# Side-chain swaps in a nanobody against a UPF0102 protein

The starting design is a nanobody set against ENL23_02985, a UPF0102 protein from an unclassified Candidatus Bipolaricaulota bacterium. All structures and binding outcomes here are computed predictions, and none comes from an assay.

Target sequence: MNRRERIGKEGERAACEYLHKEGYSLIERNWRCPFGEIDIIARDGDTLAFVEVKRRSRSGYGGAEGALTLHKQRRIVAAARMYLSQVESDLPVRFDLVAIEKGRLSLFKSAFELEDRCTPTL

Starting nanobody: QVQLQESGGGLVQSGGSLRLSCAASRNGSRILEAGWYRQAPGNQRELVASIDTEDLTKYVDSVKGRFTISRDIAENTVYLQMNSLNPEDTAVYYCKGFVRGSGTLRDYWGKGTQVTVSS

Predicted complex (target, then binder):
């Protein structure tokens, strides 16, 4: 495992522990499909959350550092759509972000939205 | 279709014990998290105990120290051990499970099992 992969896995483990402390129930990790990847799939109350874990490289408040690129958002949405096409669920869906900065974790619920209004259940 | 089946209910004297079980009816399904609820006549269904995907348990105050929720992953079964029962515990007990099935991820309710505690 190279250094980048090891750092990424340590960050995802920390995010899982953080989310569990915040009341999330973990369902899947590192779910992949041809169109993208979802770092964490979890349940937060009655919501199915697709969670991206991102290490911040620059200090920022709600600005460019707090947002994922449109390309990354589209890949996460594409992966979530594939998941929901294979796994029937009636829970509302949400896209969350866990940001890691100098070992500090922050949770941003509803960090971005599904662009088109798709039924979250099939 | 997944169905949850409760068992272990019945009539017991005050101070007695019962163990409820909740199992999924279909092979290949997996109970990820669960809760036990109860409903006495004329009342709303209330949560009694819950267990999450990481085995963290929670209880309502009225049953703390008397009831224990647990699960056996290999048997895909959730249990409620009820000790020191009193007549106020009399109710229909329901299992609610968040279940990963073949192509599904949904909450299911069991049909309920009667628990009656005589004085």

Residues are numbered sequentially along each chain, without an antibody numbering scheme. In CDR1, E33 hydrogen-bonds to target S25 and forms a salt bridge with target R43. In CDR2, D52, E54 and L56 gather around the target's helical H20, while T53 meets the strand at S25 and L26. In CDR3, F98 rests against target I27, R43 and L91, and the backbones of G103 and L105 bond to that of target E88. R100, R106 and D107 add salt bridges.

Each mutant is compared with the parent, the best design so far. Swaps always refer to the nanobody.

## K58→R/G103→K/R106→N

With K58→R/G103→K/R106→N, predicted binding is improved. N106 gives up the arginine's salt bridges to target E88 and D90, instead lying against S89 and D90 and hydrogen-bonding to the D90 backbone. K103 keeps the main-chain bond to target E88, and position 58 has no steady contact before or after. The short amide may suit this loop, but its contribution is not isolated. This mutant becomes the parent.

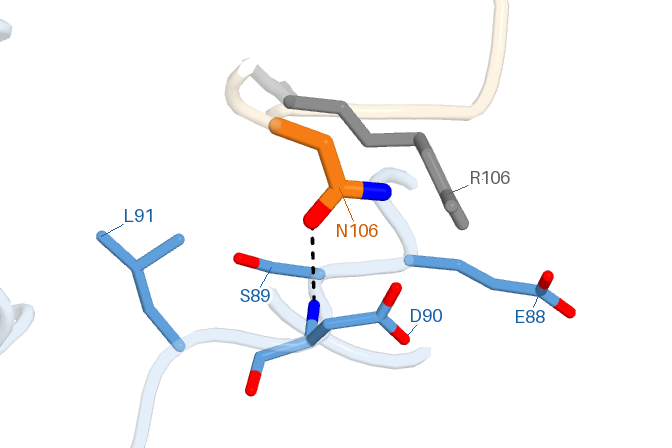
R106→N beside target E88, S89, D90 and L91, with the old side chain gray, the new one orange and target residues blue. The close-ups each come from a single predicted structure, whose polar contacts are dashed; only those that persist from model to model count as bonds in the text.

## S102→Y/N106→R

The pair S102→Y/N106→R is expected to hurt. In the parent, S102 only grazes target Q86, and N106 lies against S89 and D90. The mutant cannot be placed reliably, so it is unclear whether the bulky tyrosine or the restored arginine is responsible. The parent stays.

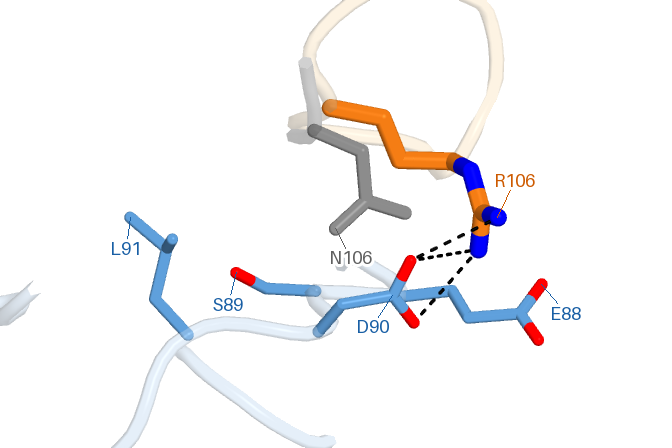
N106→R near target E88, S89, D90 and L91.

## E54→H/N106→R

For E54→H/N106→R, predicted binding is reduced. H54 touches target H20 as the glutamate did. R106 regains its salt bridges to target E88 and D90 in place of the asparagine's contacts, and nanobody D107 no longer sits near the like-charged target D46. These changes look favorable, so the contacts do not explain the decline. Neither swap is kept.

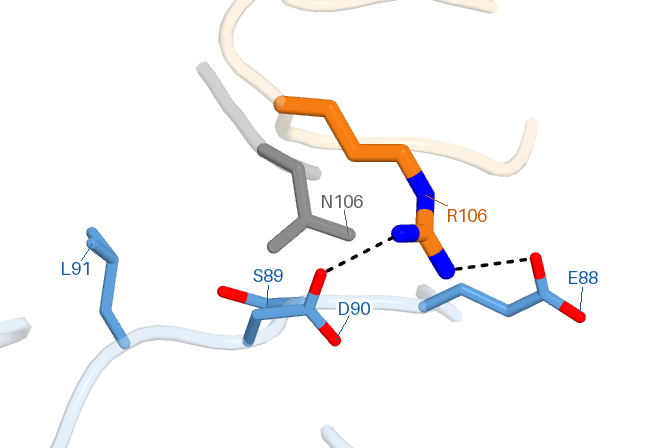
Position 106 changing from asparagine to arginine, with target E88 to L91.

## F98→Y/K103→N/T104→H

F98→Y/K103→N/T104→H is predicted to be strongly deleterious, and it yields no dependable pose. The parent's F98 sits against target I27, R43 and L91, where an added hydroxyl could be crowded or lack a partner. K103 binds through its backbone and T104 only brushes target V87 and E88, but replacing them could still reshape CDR3. The mutant is dropped.

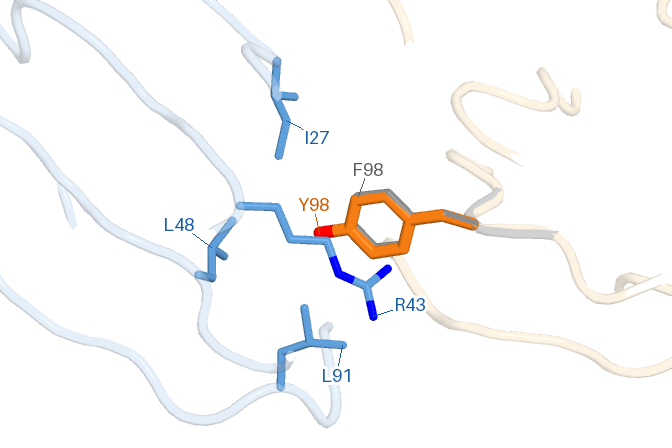
F98→Y laid onto the parent's pose, among target I27, R43, L48 and L91.

## L32→R/L105→V/N106→L

Combining L32→R/L105→V/N106→L is expected to hurt badly. The parent's L105 reaches the hydrophobic target residues I27, L48 and V87, which a shorter valine might not manage. Leucine at 106 has no side-chain hydrogen-bonding group, and R32 puts a charge where leucine skimmed target I27. Without a trustworthy model these remain possibilities, and the parent stands.

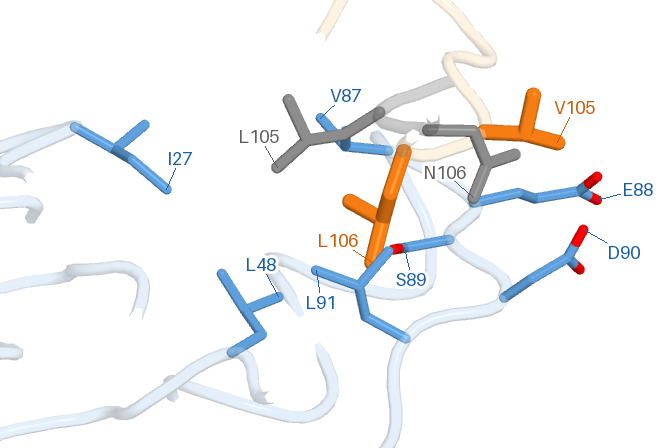
L105→V/N106→L overlaid on the parent's pose, with target I27, L48 and V87 to L91.

## F98→L/R100→Y

With F98→L/R100→Y, predicted binding is greatly reduced. The swaps remove the aromatic ring lying against target I27, R43 and L91, along with the arginine that pairs with target E28 and leans on V87. Either loss could matter, and the mutant's position is too uncertain to tell. It is set aside.

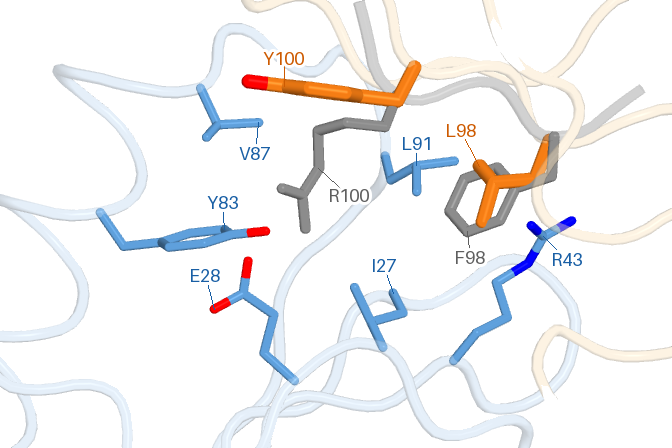
F98→L/R100→Y with target I27, E28, R43, Y83, V87 and L91.

## T53→W/F98→L/T104→L

The mutant T53→W/F98→L/T104→L is also predicted to be strongly deleterious, with no reliable placement. T53 fits against target S25 and L26 and hydrogen-bonds to the L26 backbone, a spot that may be too tight for tryptophan. The F98 ring is lost again, and the lightly engaged T104 changes too, so the cause is unresolved. The parent is retained.

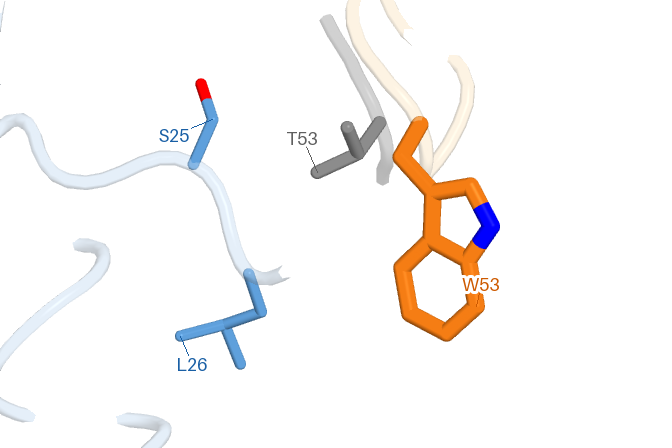
T53→W superimposed on the parent's pose beside target S25 and L26.

## T53→W/K103→H

T53→W/K103→H is expected to hurt severely, even with F98 intact. No convincing complex emerges. Histidine could in principle keep the backbone bond from position 103 to target E88, so suspicion falls more on the large indole against the target strand, though this is an inference. Both swaps are discarded.

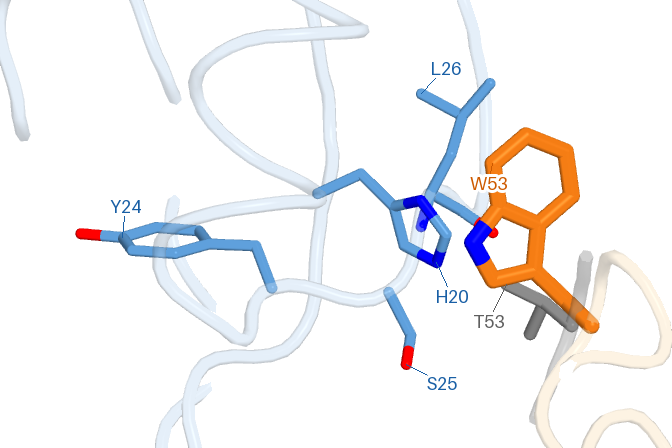
T53→W near target H20, Y24, S25 and L26.

## F98→Y/T104→V

Under F98→Y/T104→V, predicted binding is sharply reduced and the pose is undetermined. Valine is close in size to the threonine that skirts target V87 and E88, which points toward the tyrosine hydroxyl near target I27 and L91. Both Y98 mutants also alter position 104, however, so the effects cannot be separated. The parent carries on.

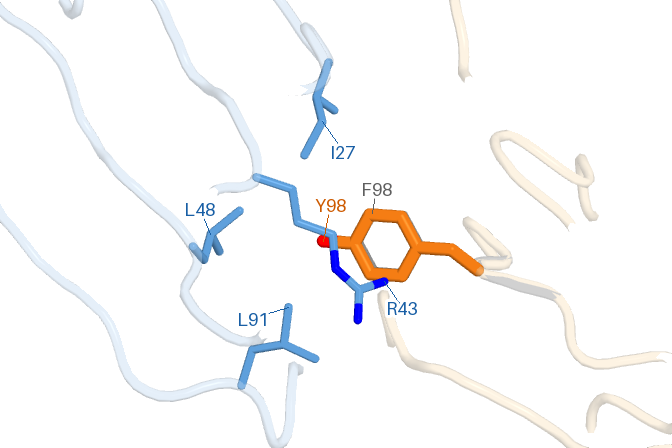
F98→Y placed on the parent's pose, with target I27, R43, L48 and L91.

## L32→F/N106→F

The swaps L32→F/N106→F are predicted to be highly deleterious. One enlarges a residue that only just reaches target I27. The other sets a nonpolar ring where asparagine bonds to the backbone of target D90. That polar, acidic loop may be a poor home for phenylalanine, but no firm pose is available to check. Neither is adopted.

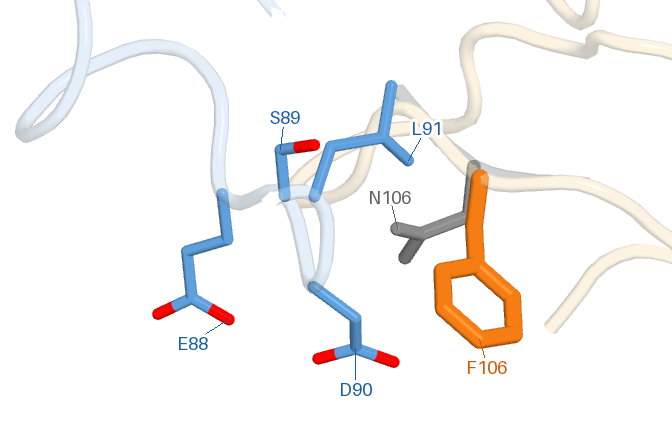
N106→F laid over the parent's pose, next to target E88, S89, D90 and L91.

## L56→I/S102→G

L56→I/S102→G leaves predicted binding essentially unchanged. Isoleucine rests on target H20 as leucine did, glycine gives up a marginal touch on target Q86, and nanobody E54 slips away from H20. The similar hydrophobic side chain appears to serve equally well. With no gain, the parent remains.

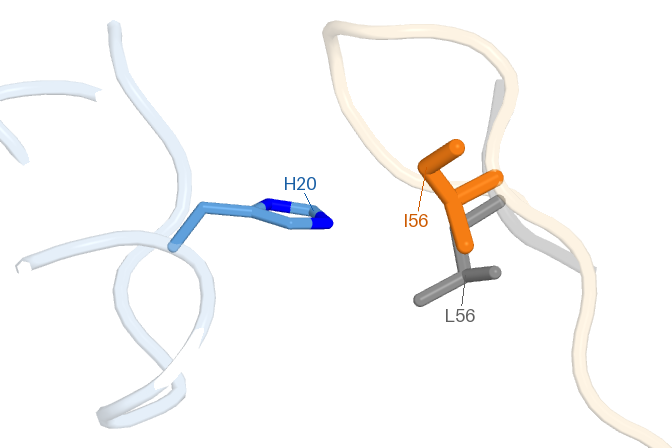
L56→I beside target H20.

## E33→Y/N106→R

With E33→Y/N106→R, predicted binding is greatly improved. Y33 lies against target S25, giving up the glutamate's hydrogen bond there and its salt bridge to R43. R106 pairs with target E88.

The interface also shifts. Nanobody D52 trades its bond to target H20 for contact with S25 and a bond to the L26 backbone, while L32 settles against target I27. E54 leaves target H20, and L105 loses its backbone bond to target S89.

Since N106→R appeared in two poorer mutants, Y33 is the likelier source of the gain, perhaps because an uncharged side chain lets the nanobody sit better on the strand. This mutant is the new parent.

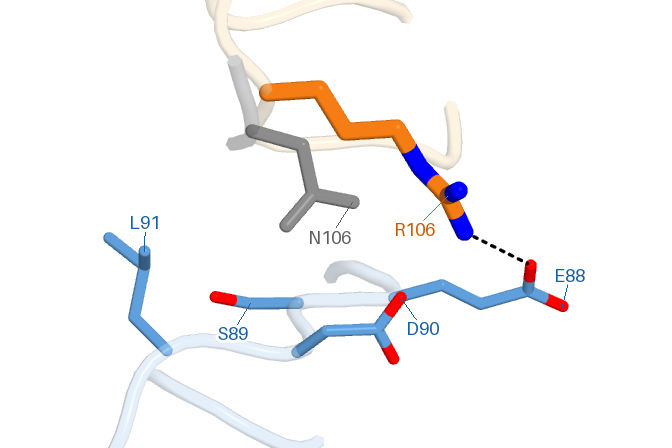
N106→R alongside the target stretch from E88 to L91.

## Y33→I/K103→G

Y33→I/K103→G is predicted to be beneficial. Where tyrosine touched target S25, isoleucine also reaches I27 and R43, suggesting that a compact branched side chain fits this surface better. G103 preserves the backbone bond to target E88, so the lysine side chain seems dispensable.

The gain comes even though nanobody K96 now nears the like-charged target R43, and L32, T53 and L105 lose contact with target I27, L26 and S89, respectively. Both swaps pass into the parent.

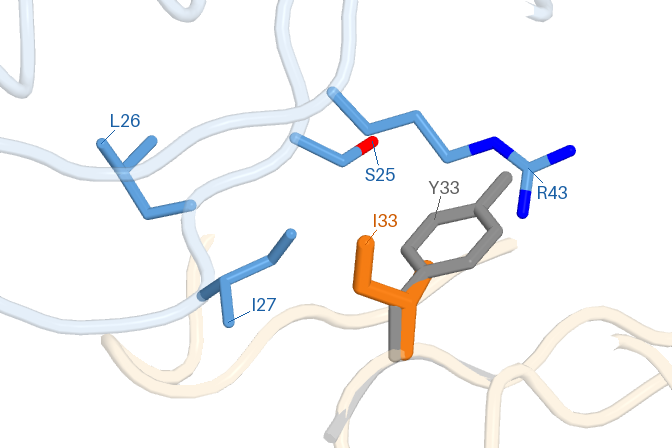
Y33→I with target S25, L26, I27 and R43.

## D52→M/T104→R

For D52→M/T104→R, predicted binding is much reduced. M52 touches target H20 and S25 but loses the aspartate's hydrogen bond to the L26 backbone. Nanobody E54 also leaves target L26, and R58 loses a bond to target S25.

R104 and R100 gain salt bridges to target E88 and E28, and T53 and L56 gain contact with target L26. These apparently fail to offset the disturbed CDR2 bonding, although R104 could carry a cost of its own. The parent is kept.

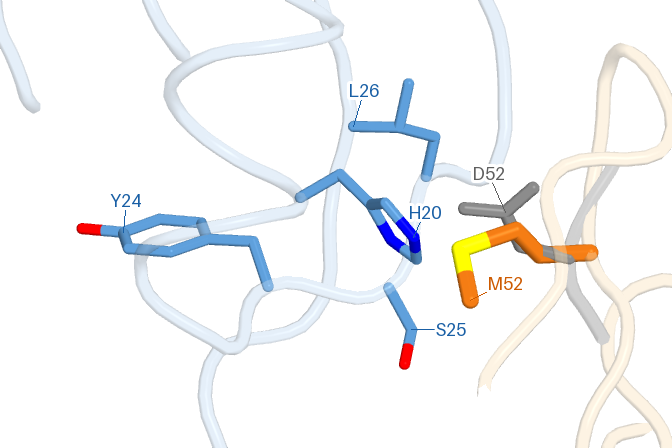
D52→M with target H20, Y24, S25 and L26.

## L56→T/R58→Q

L56→T/R58→Q is expected to hurt. In the current parent, R58 lies along target H20 and G23, hydrogen-bonding to S25 and the backbones of H20 and Y24. The shorter glutamine hardly reaches H20.

T56 stays against target H20, and both it and D52 gain hydrogen bonds there. However, nanobody T57 loses its backbone bond to H20, while I33 and E54 part from target I27 and R29. Losing the arginine's network is a plausible cause, and the mutant is not taken forward.

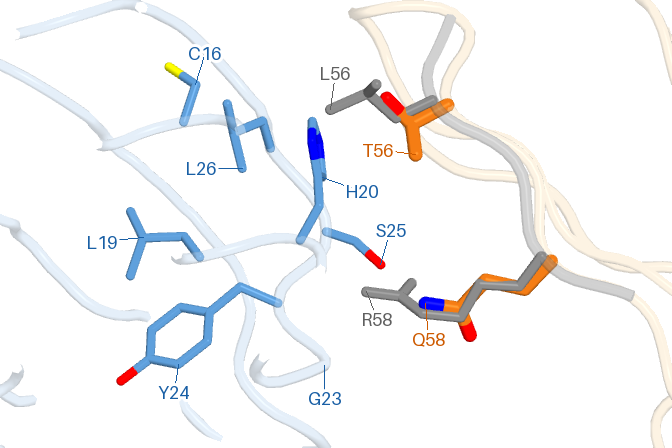
L56→T/R58→Q with target C16, L19, H20 and G23 to L26.

## The resulting design

The best design is the mutant produced by Y33→I/K103→G, with predicted binding greatly improved over the start and a confidently modelled interface. Because positions 103 and 106 have reverted, its net swaps are just E33→I/K58→R.

Final nanobody: QVQLQESGGGLVQSGGSLRLSCAASRNGSRILIAGWYRQAPGNQRELVASIDTEDLTRYVDSVKGRFTISRDIAENTVYLQMNSLNPEDTAVYYCKGFVRGSGTLRDYWGKGTQVTVSS

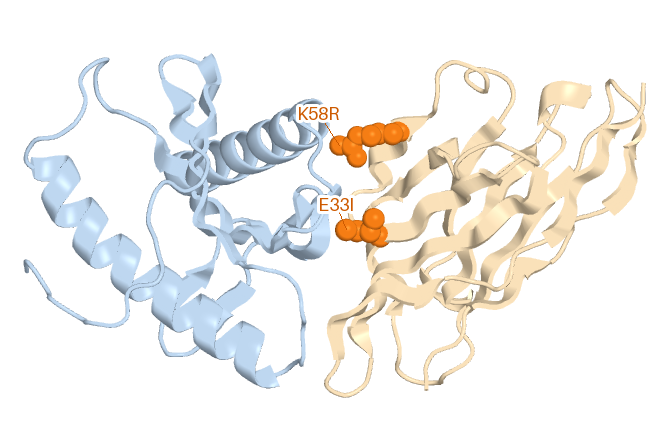
The whole final complex, with the target pale blue, the nanobody pale orange and side chains that differ from the start as orange spheres.

## What this target wants from a binder

The predictions favor hydrophobic cover around target I27, with polar contacts on either side. On the nanobody, that means isoleucine at 33 in preference to glutamate, phenylalanine at 98, and leucine at 105 against target Y83 and V87.

In CDR2, they favor small polar residues at 52 and 53 that bond to the target backbone at L26, and a long arginine at 58 reaching from target H20 to S25. Position 56 accepts leucine or isoleucine. In CDR3, the main chain at 103 and 105 holds target E88, while salt bridges link nanobody E54, R106 and D107 to target R29, E88 and R43.

The predictions disfavor mutants with tryptophan at 53, methionine at 52, glutamine at 58, a hydrophobic residue at 106, or replacements of F98 or T104, though each was tested only alongside other swaps. Extra salt bridges are no guarantee of better predicted binding, and close fit along the target strand appears to matter more.